# A nanobody against a helix-and-strand surface of an ABM domain

The nanobody in this run covered a patch of the ABM domain-containing protein from Neptunomonas where helices lie beside a loop and a strand. The surface offered both side chains to rest against and exposed backbone for hydrogen bonding. All structures and binding outcomes described here were computed, and none was measured in a laboratory.

Target sequence: MTGVVEVVTFRLAEGFTEMDVAKTCEGINTLLETQAGFQYRSQSHDGKGNWFDIIYWENMQAAHAGSAVFMEHPAGKALCTLIDENTCVVRHMPVLTSTMACEASNQSA

Starting nanobody: QVQLVESGGGLVQAGGSLRLSCAASGFTFSSRNMYWYRQAPGKEREWVAAIESDGITKEYADSVKGRFTISRDNAKNTVYLQMNSLKPEDTAVYYCYVDLNGGYWGQGTQVTVSA

The predicted pose of the binder on its target:
Amino acid sequence: MTGVVEVVTFRLAEGFTEMDVAKTCEGINTLLETQAGFQYRSQSHDGKGNWFDIIYWENMQAAHAGSAVFMEHPAGKALCTLIDENTCVVRHMPVLTSTMACEASNQSA
Amino acid sequence: QVQLVESGGGLVQAGGSLRLSCAASGFTFSSRNMYWYRQAPGKEREWVAAIESDGITKEYADSVKGRFTISRDNAKNTVYLQMNSLKPEDTAVYYCYVDLNGGYWGQGTQVTVSA
């Protein structure tokens, strides 16, 4: 499996909160679901002001095409305006191995 | 204000080479990934190459692998695209791109490869 993981880490610009970020999620998820090669997104924070946006793509071409669309789209711009750009780091890395927790769907009782 | 200015385009015969440059200003260049895209007439803009801020991690579209090389000089705030073994299908406007908030594109430089 030769997928790509995009890892974005950032802090919020002064004056913005977790609630502001939450308002951007539906629009971004809707946009990403339309992008060829999009697989999965999770967004989290550590409770100390550090945010982590992790996105899986089928390949590098899909990741870069999706990123360009995201940055130009109103849904993507809504999140970008909340970010302290001096703290934003983006990495793209080949996925070397991955495992899905299919056992989570095998519920007891 | 973020500015990206591409140069080095022109007319070249198939099999030839060109080196594109993109001078960047208005942001901390050394902390950002840089990208080349291109757009042929009547087609959507397509990704060509990427180089991460470390200057080491590089990726290429399949259509240009082995022929194009992306590089950067953080002291000069400049990203380069060395294009070798050019083909007529490489004819396009080439754009420099940075993934800052809102995304920023250069004005583009025309590359024309004649048969």

Numbering is sequential along each chain and follows no antibody scheme. At the start, binder R32 and N33 in CDR1 hydrogen-bonded to the target backbone, R32 at E85 and C88 and N33 at V90. Binder Y35, Y37, W47, E59 and W105 covered helical target residues between M60 and E72, while N101 in CDR3 met target C80 and E85. Each round mutated the best design so far, called the reference, and was compared with it. All mutations were in the binder.

## The CDRs around the target's loop and strand

Round 1 introduced R32Y/D99Y, and predicted binding was greatly reduced. In the reference, R32 had bonded to the backbone of target E85 and C88, while D99 in CDR3 only grazed target M71 and V90. Tyrosine cannot reproduce arginine's spread of hydrogen-bond donors, but the variant could not be placed reliably, and neither mutation could be blamed alone.

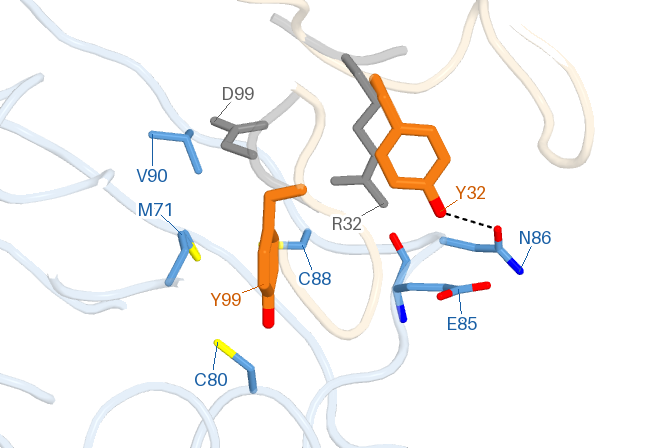
R32Y/D99Y is shown with old side chains in gray, new ones in orange, and target residues including M71, E85, C88 and V90 in blue. In every panel, a dashed line is a polar contact in that particular model; some don't hold up in repeat predictions, and the text doesn't count them.

Round 2 tried A50E/E52K in CDR2, which was predicted to bind far more weakly. A50 had lightly touched target H64, and E52 had brushed target R91 and H92. No dependable complex emerged. A lysine near target R91 may have been repelled, or a glutamate may have been hard to fit in alanine's space.

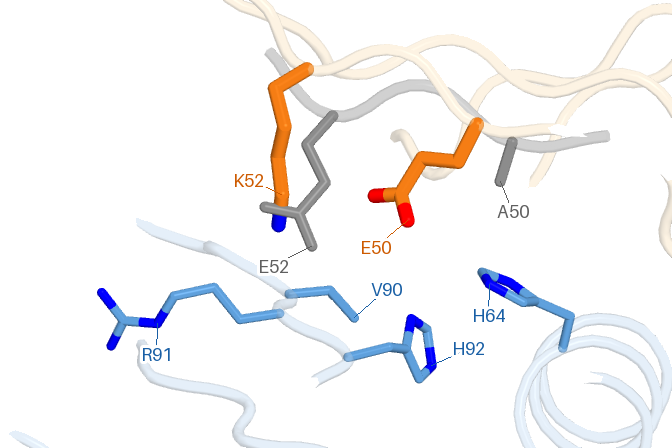
A50E/E52K appears with target H64, V90, R91 and H92.

With S31L in round 3, predicted binding was essentially unchanged. The serine had made no stable contact, and the leucine just reached target N86, probably burying too little surface to matter. The starting design remained the reference.

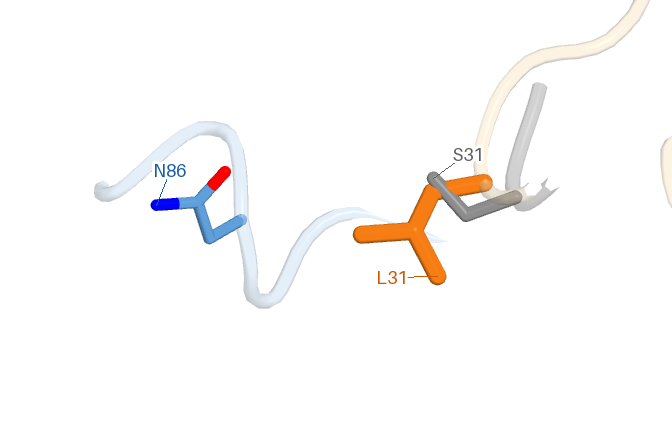
S31L is drawn beside target N86.

Round 4 combined N33K/D99N/L100A and underperformed badly in silico. N33 had hydrogen-bonded to the backbone of target V90, whereas D99 and L100 had made only glancing contacts around target M71. Lysine is a poor substitute for a short amide against a strand, though with several changes and no trustworthy pose, that explanation stayed tentative.

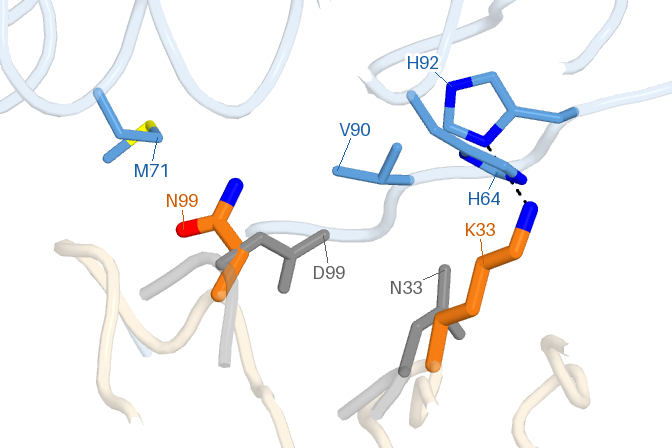
N33K and D99N are shown among target H64, M71, V90 and H92.

E52T, in round 5, was predicted to be tolerated, without a gain, and was not kept. Threonine gave up the glutamate's faint contacts with target R91 and H92. This suggested that the loss in round 2 came from something introduced there, more than from removing E52.

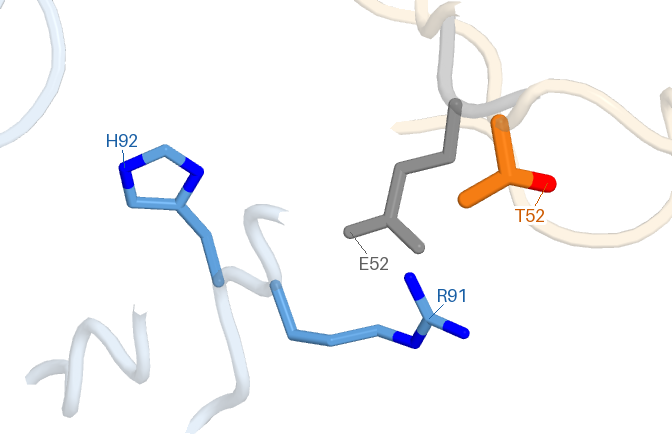
E52T appears next to target R91 and H92.

Round 6 made R32G, which was predicted to be severely damaging. Glycine has no side chain to reach the backbone of target E85 and C88, and the variant had no reliable placement. This single mutation showed that position 32 mattered in the predictions, probably through the arginine's hydrogen bonds, although glycine may also have loosened CDR1.

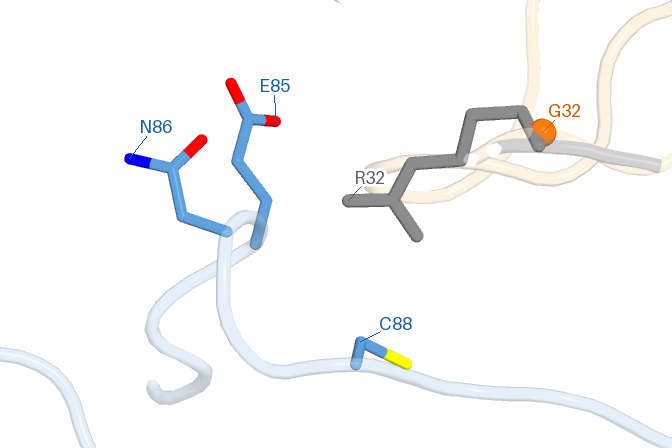
R32G is laid onto the earlier design's pose, with target E85, N86 and C88.

## CDR3 and the surface facing the helices

Round 7 brought G102T and left predicted binding about the same. The glycine had skimmed target M71, K77 and C80, and threonine formed a hydrogen bond to the backbone of M71. A new bond may only repay the cost of stripping water from its partners. The mutation was set aside.

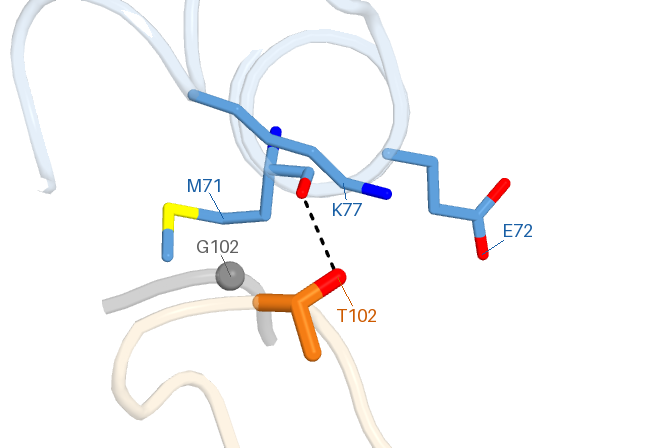
G102T is shown with target M71, E72 and K77.

In round 8, the N101Y variant was predicted to bind worse. Asparagine had rested against target C80 and E85 and hydrogen-bonded to the C80 backbone. Tyrosine kept only the packing against E85, suggesting that a compact amide suited this spot better than a long aromatic side chain.

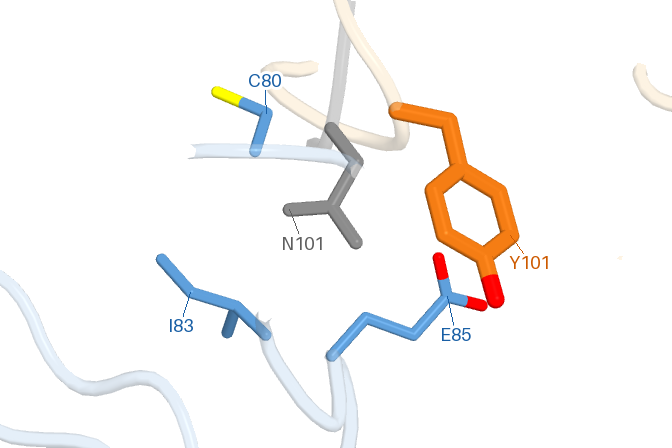
N101Y is drawn with target C80, I83 and E85.

Round 9 tested N33Y/A50G/G102A, and predicted binding fell steeply. The asparagine that had bonded to the backbone of target V90 was gone, while the other mutations altered residues with only marginal contacts. The modelled complex was too uncertain to interpret. As in round 4, suspicion fell on replacing N33, but that change was never made alone.

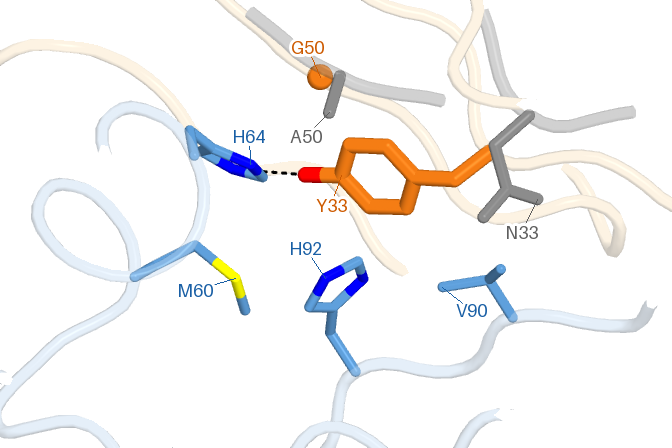
N33Y and A50G appear with target M60, H64, V90 and H92.

Y35D, in round 10, was predicted to be tolerated but no better. Tyrosine's packing against target H64 gave way to a hydrogen bond from aspartate. Binder W47 also gained a hydrogen bond to H64, and binder Y97 settled against target A68. These gains may have offset the lost ring, and the reference stayed as it was.

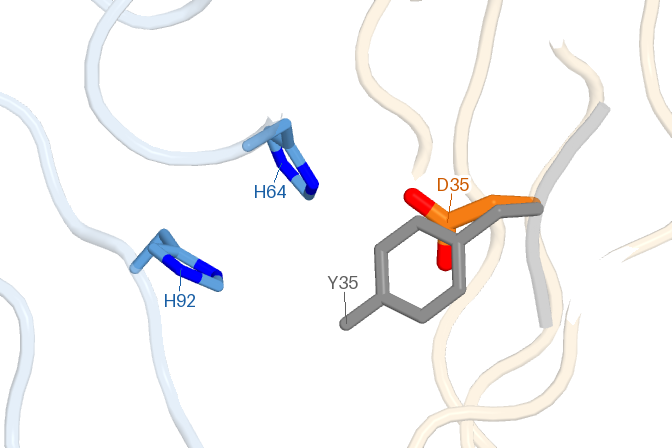
Y35D is shown beside target H64 and H92.

Round 11 combined Y35L/Y97V/G102W, with predicted binding effectively unchanged. Leucine still lay against target H64, and valine lost the tyrosine's slight contacts with target S67, A68 and M71. W102 pressed against target C80 and E85 and hydrogen-bonded to E85. Binder D99 also closed in on target V90, and binder L100 on target M71 and C88. The contacts did not explain the lack of benefit, and the variant was dropped.

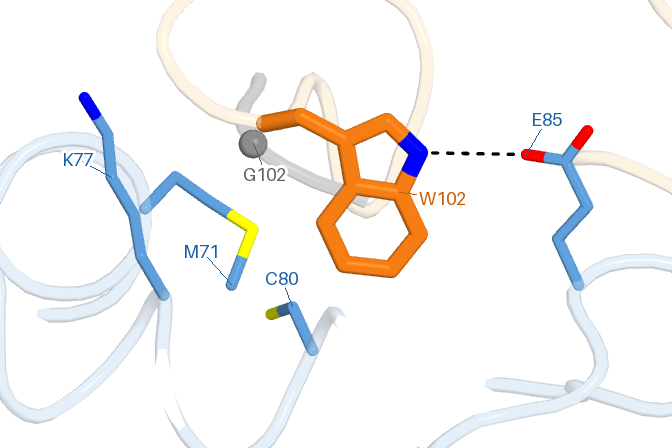
G102W is drawn among target M71, K77, C80 and E85.

## CDR1, CDR2 and their neighbours across the helices and strand

Round 12 introduced R32K/E52R/I56V, which underperformed in silico. R32 had held the backbone of target E85 and C88, E52 had grazed target R91 and H92, and I56 had lacked a lasting contact. The variant's position was uncertain. Lysine keeps arginine's charge without its flat, branched tip, and R52 might have repelled target R91, so either could have contributed.

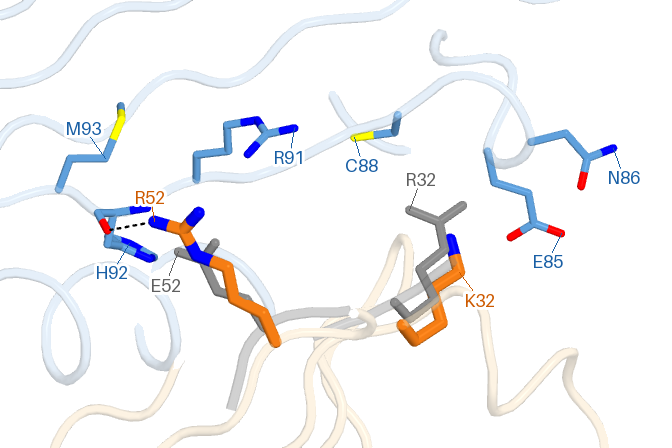
R32K and E52R appear with target E85, N86, C88, R91, H92 and M93.

Round 13 paired Y35H/E59M, and the variant was predicted to bind more tightly. Histidine touched target H64 less than tyrosine had. Methionine kept the glutamate's contact with target M60 and extended to H64 and H92, as a flexible nonpolar chain readily can. That packing may have helped, but the two effects were not separated. Both mutations entered the new reference.

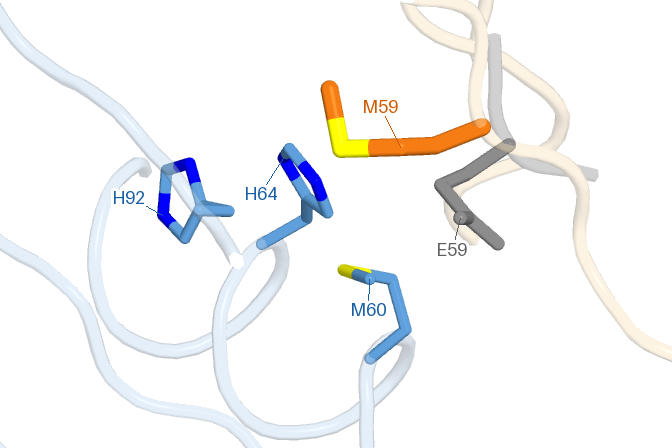
E59M is shown with target M60, H64 and H92.

G103L, in round 14, sharply reduced predicted binding and was discarded. This CDR3 glycine had only just met target M71, and no convincing pose was found with leucine. There may have been no room for a side chain, or the loop may have needed a backbone shape that glycine adopts easily. Light contact evidently did not make a position free to change.

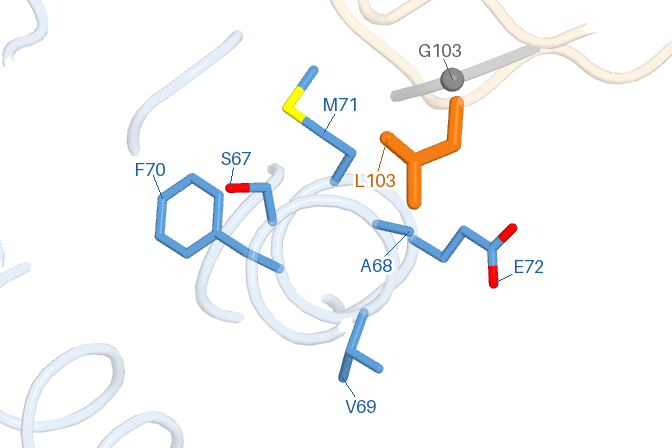
G103L is laid onto the earlier design's pose, alongside target S67 through E72.

Round 15 made S31L/M59E/D99E, which was predicted to be advantageous. L31 again brushed target N86, and restoring E59 gave up target H64 and H92 while retaining M60. D99 had rested on target M71 in the reference; glutamate, longer by one methylene group, kept that contact and hydrogen-bonded to target S67. Since S31L had been neutral earlier, this extra reach was a plausible explanation, though D99E was never isolated. The variant became the reference.

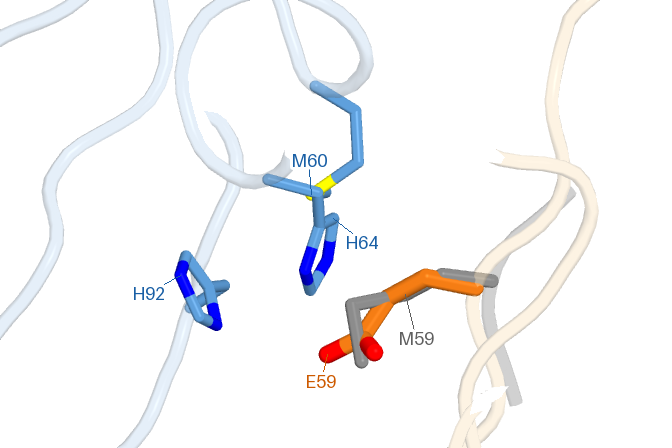
M59E is drawn with target M60, H64 and H92.

In round 16, H35S outperformed the reference in silico and was carried forward. Histidine and serine each made only slight contact with target H64, so the contacts did not account for the gain. Serine may have let its neighbours fit more comfortably, although shrinking tyrosine to aspartate had brought no benefit in the starting design.

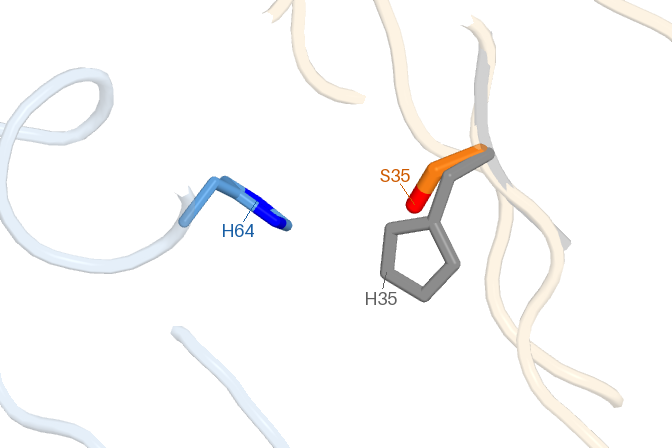
H35S appears beside target H64.

Round 17 tried E59W/Y97S, which was predicted to bind much worse. Where glutamate had met target M60, tryptophan also spread over V4, H92, M93 and P94. Binder E52 gained contacts with target R91 and H92, and binder R32 gained a bond to the target C88 backbone. However, serine lost the packing of Y97 against target A68. Binder R32 and E99 also stopped packing against target E85 and M71, respectively, and binder W105 lost its hydrogen bond to target E72. Together the mutations may have drawn the nanobody toward the strand at the expense of the helices, and neither was kept.

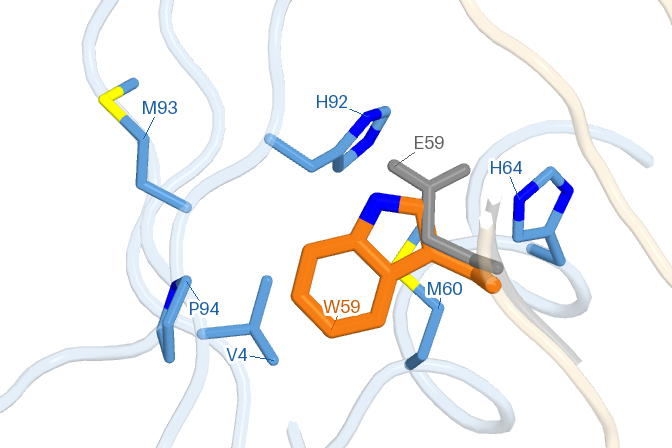
E59W is shown among target V4, M60, H64, H92, M93 and P94.

With E59V in round 18, predicted binding was reduced. Valine lay against target M60 as glutamate had, and binder A50 gained packing against target H64, so the contacts offered no clear cause. A short, branched side chain may have fitted less well than the longer, flexible glutamate or methionine.

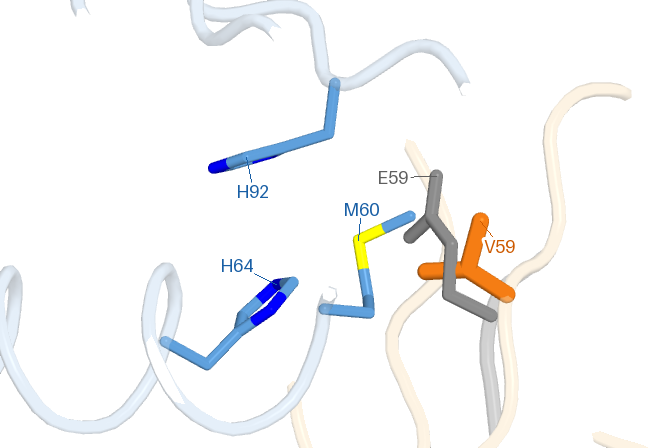
E59V appears with target M60, H64 and H92.

## The whole interface

The best design came from round 16 and differed from the start by S31L/Y35S/D99E. It was predicted to bind far better than the starting nanobody, and its interface was modelled with confidence.

Final nanobody: QVQLVESGGGLVQAGGSLRLSCAASGFTFSLRNMSWYRQAPGKEREWVAAIESDGITKEYADSVKGRFTISRDNAKNTVYLQMNSLKPEDTAVYYCYVELNGGYWGQGTQVTVSA

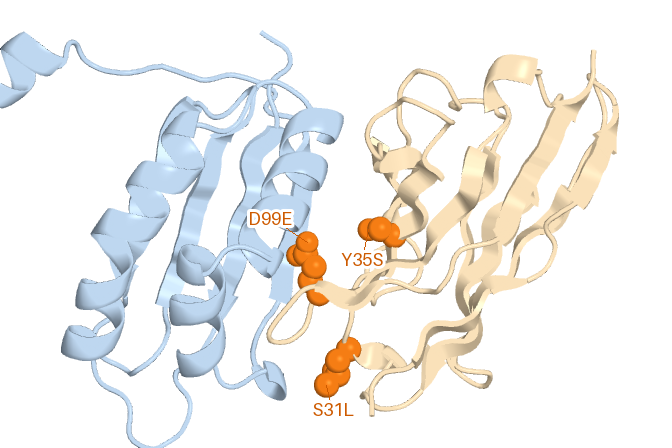
The whole final complex is shown with the target in pale blue, the binder in pale orange, and side chains that differ from the start as orange spheres.

The predictions favored a binder that met this target's exposed backbone with well-placed polar groups. Binder R32 bonded to the backbone of target E85 and also formed a salt bridge with it, while binder N33 bonded to the backbone of target V90. Asparagine was preferred to tyrosine at binder position 101, which ended with a backbone hydrogen bond to target E85. Binder E52 reached the backbone of target H92, though threonine had been tolerated there earlier.

Over the helices, the favored design used aromatic side chains: binder W47 against target M60, Q61 and H64, and binder Y37 and Y97 against target A68. Binder Y37 also bonded to the backbone of target H64, and binder W105 to target E72. Alongside these, the predictions favored a small serine at binder position 35, a long, flexible side chain at 59, and a combination that included E99 reaching target S67 and M71.

The predictions argued against removing binder R32 or placing leucine at 103, tyrosine at 101 or valine at 59. With less certainty about the individual culprits, they also disfavored the combinations that replaced N33, put positive charge at 52, or paired a bulky residue at 59 with the loss of Y97. Added contacts alone were a poor guide to predicted binding.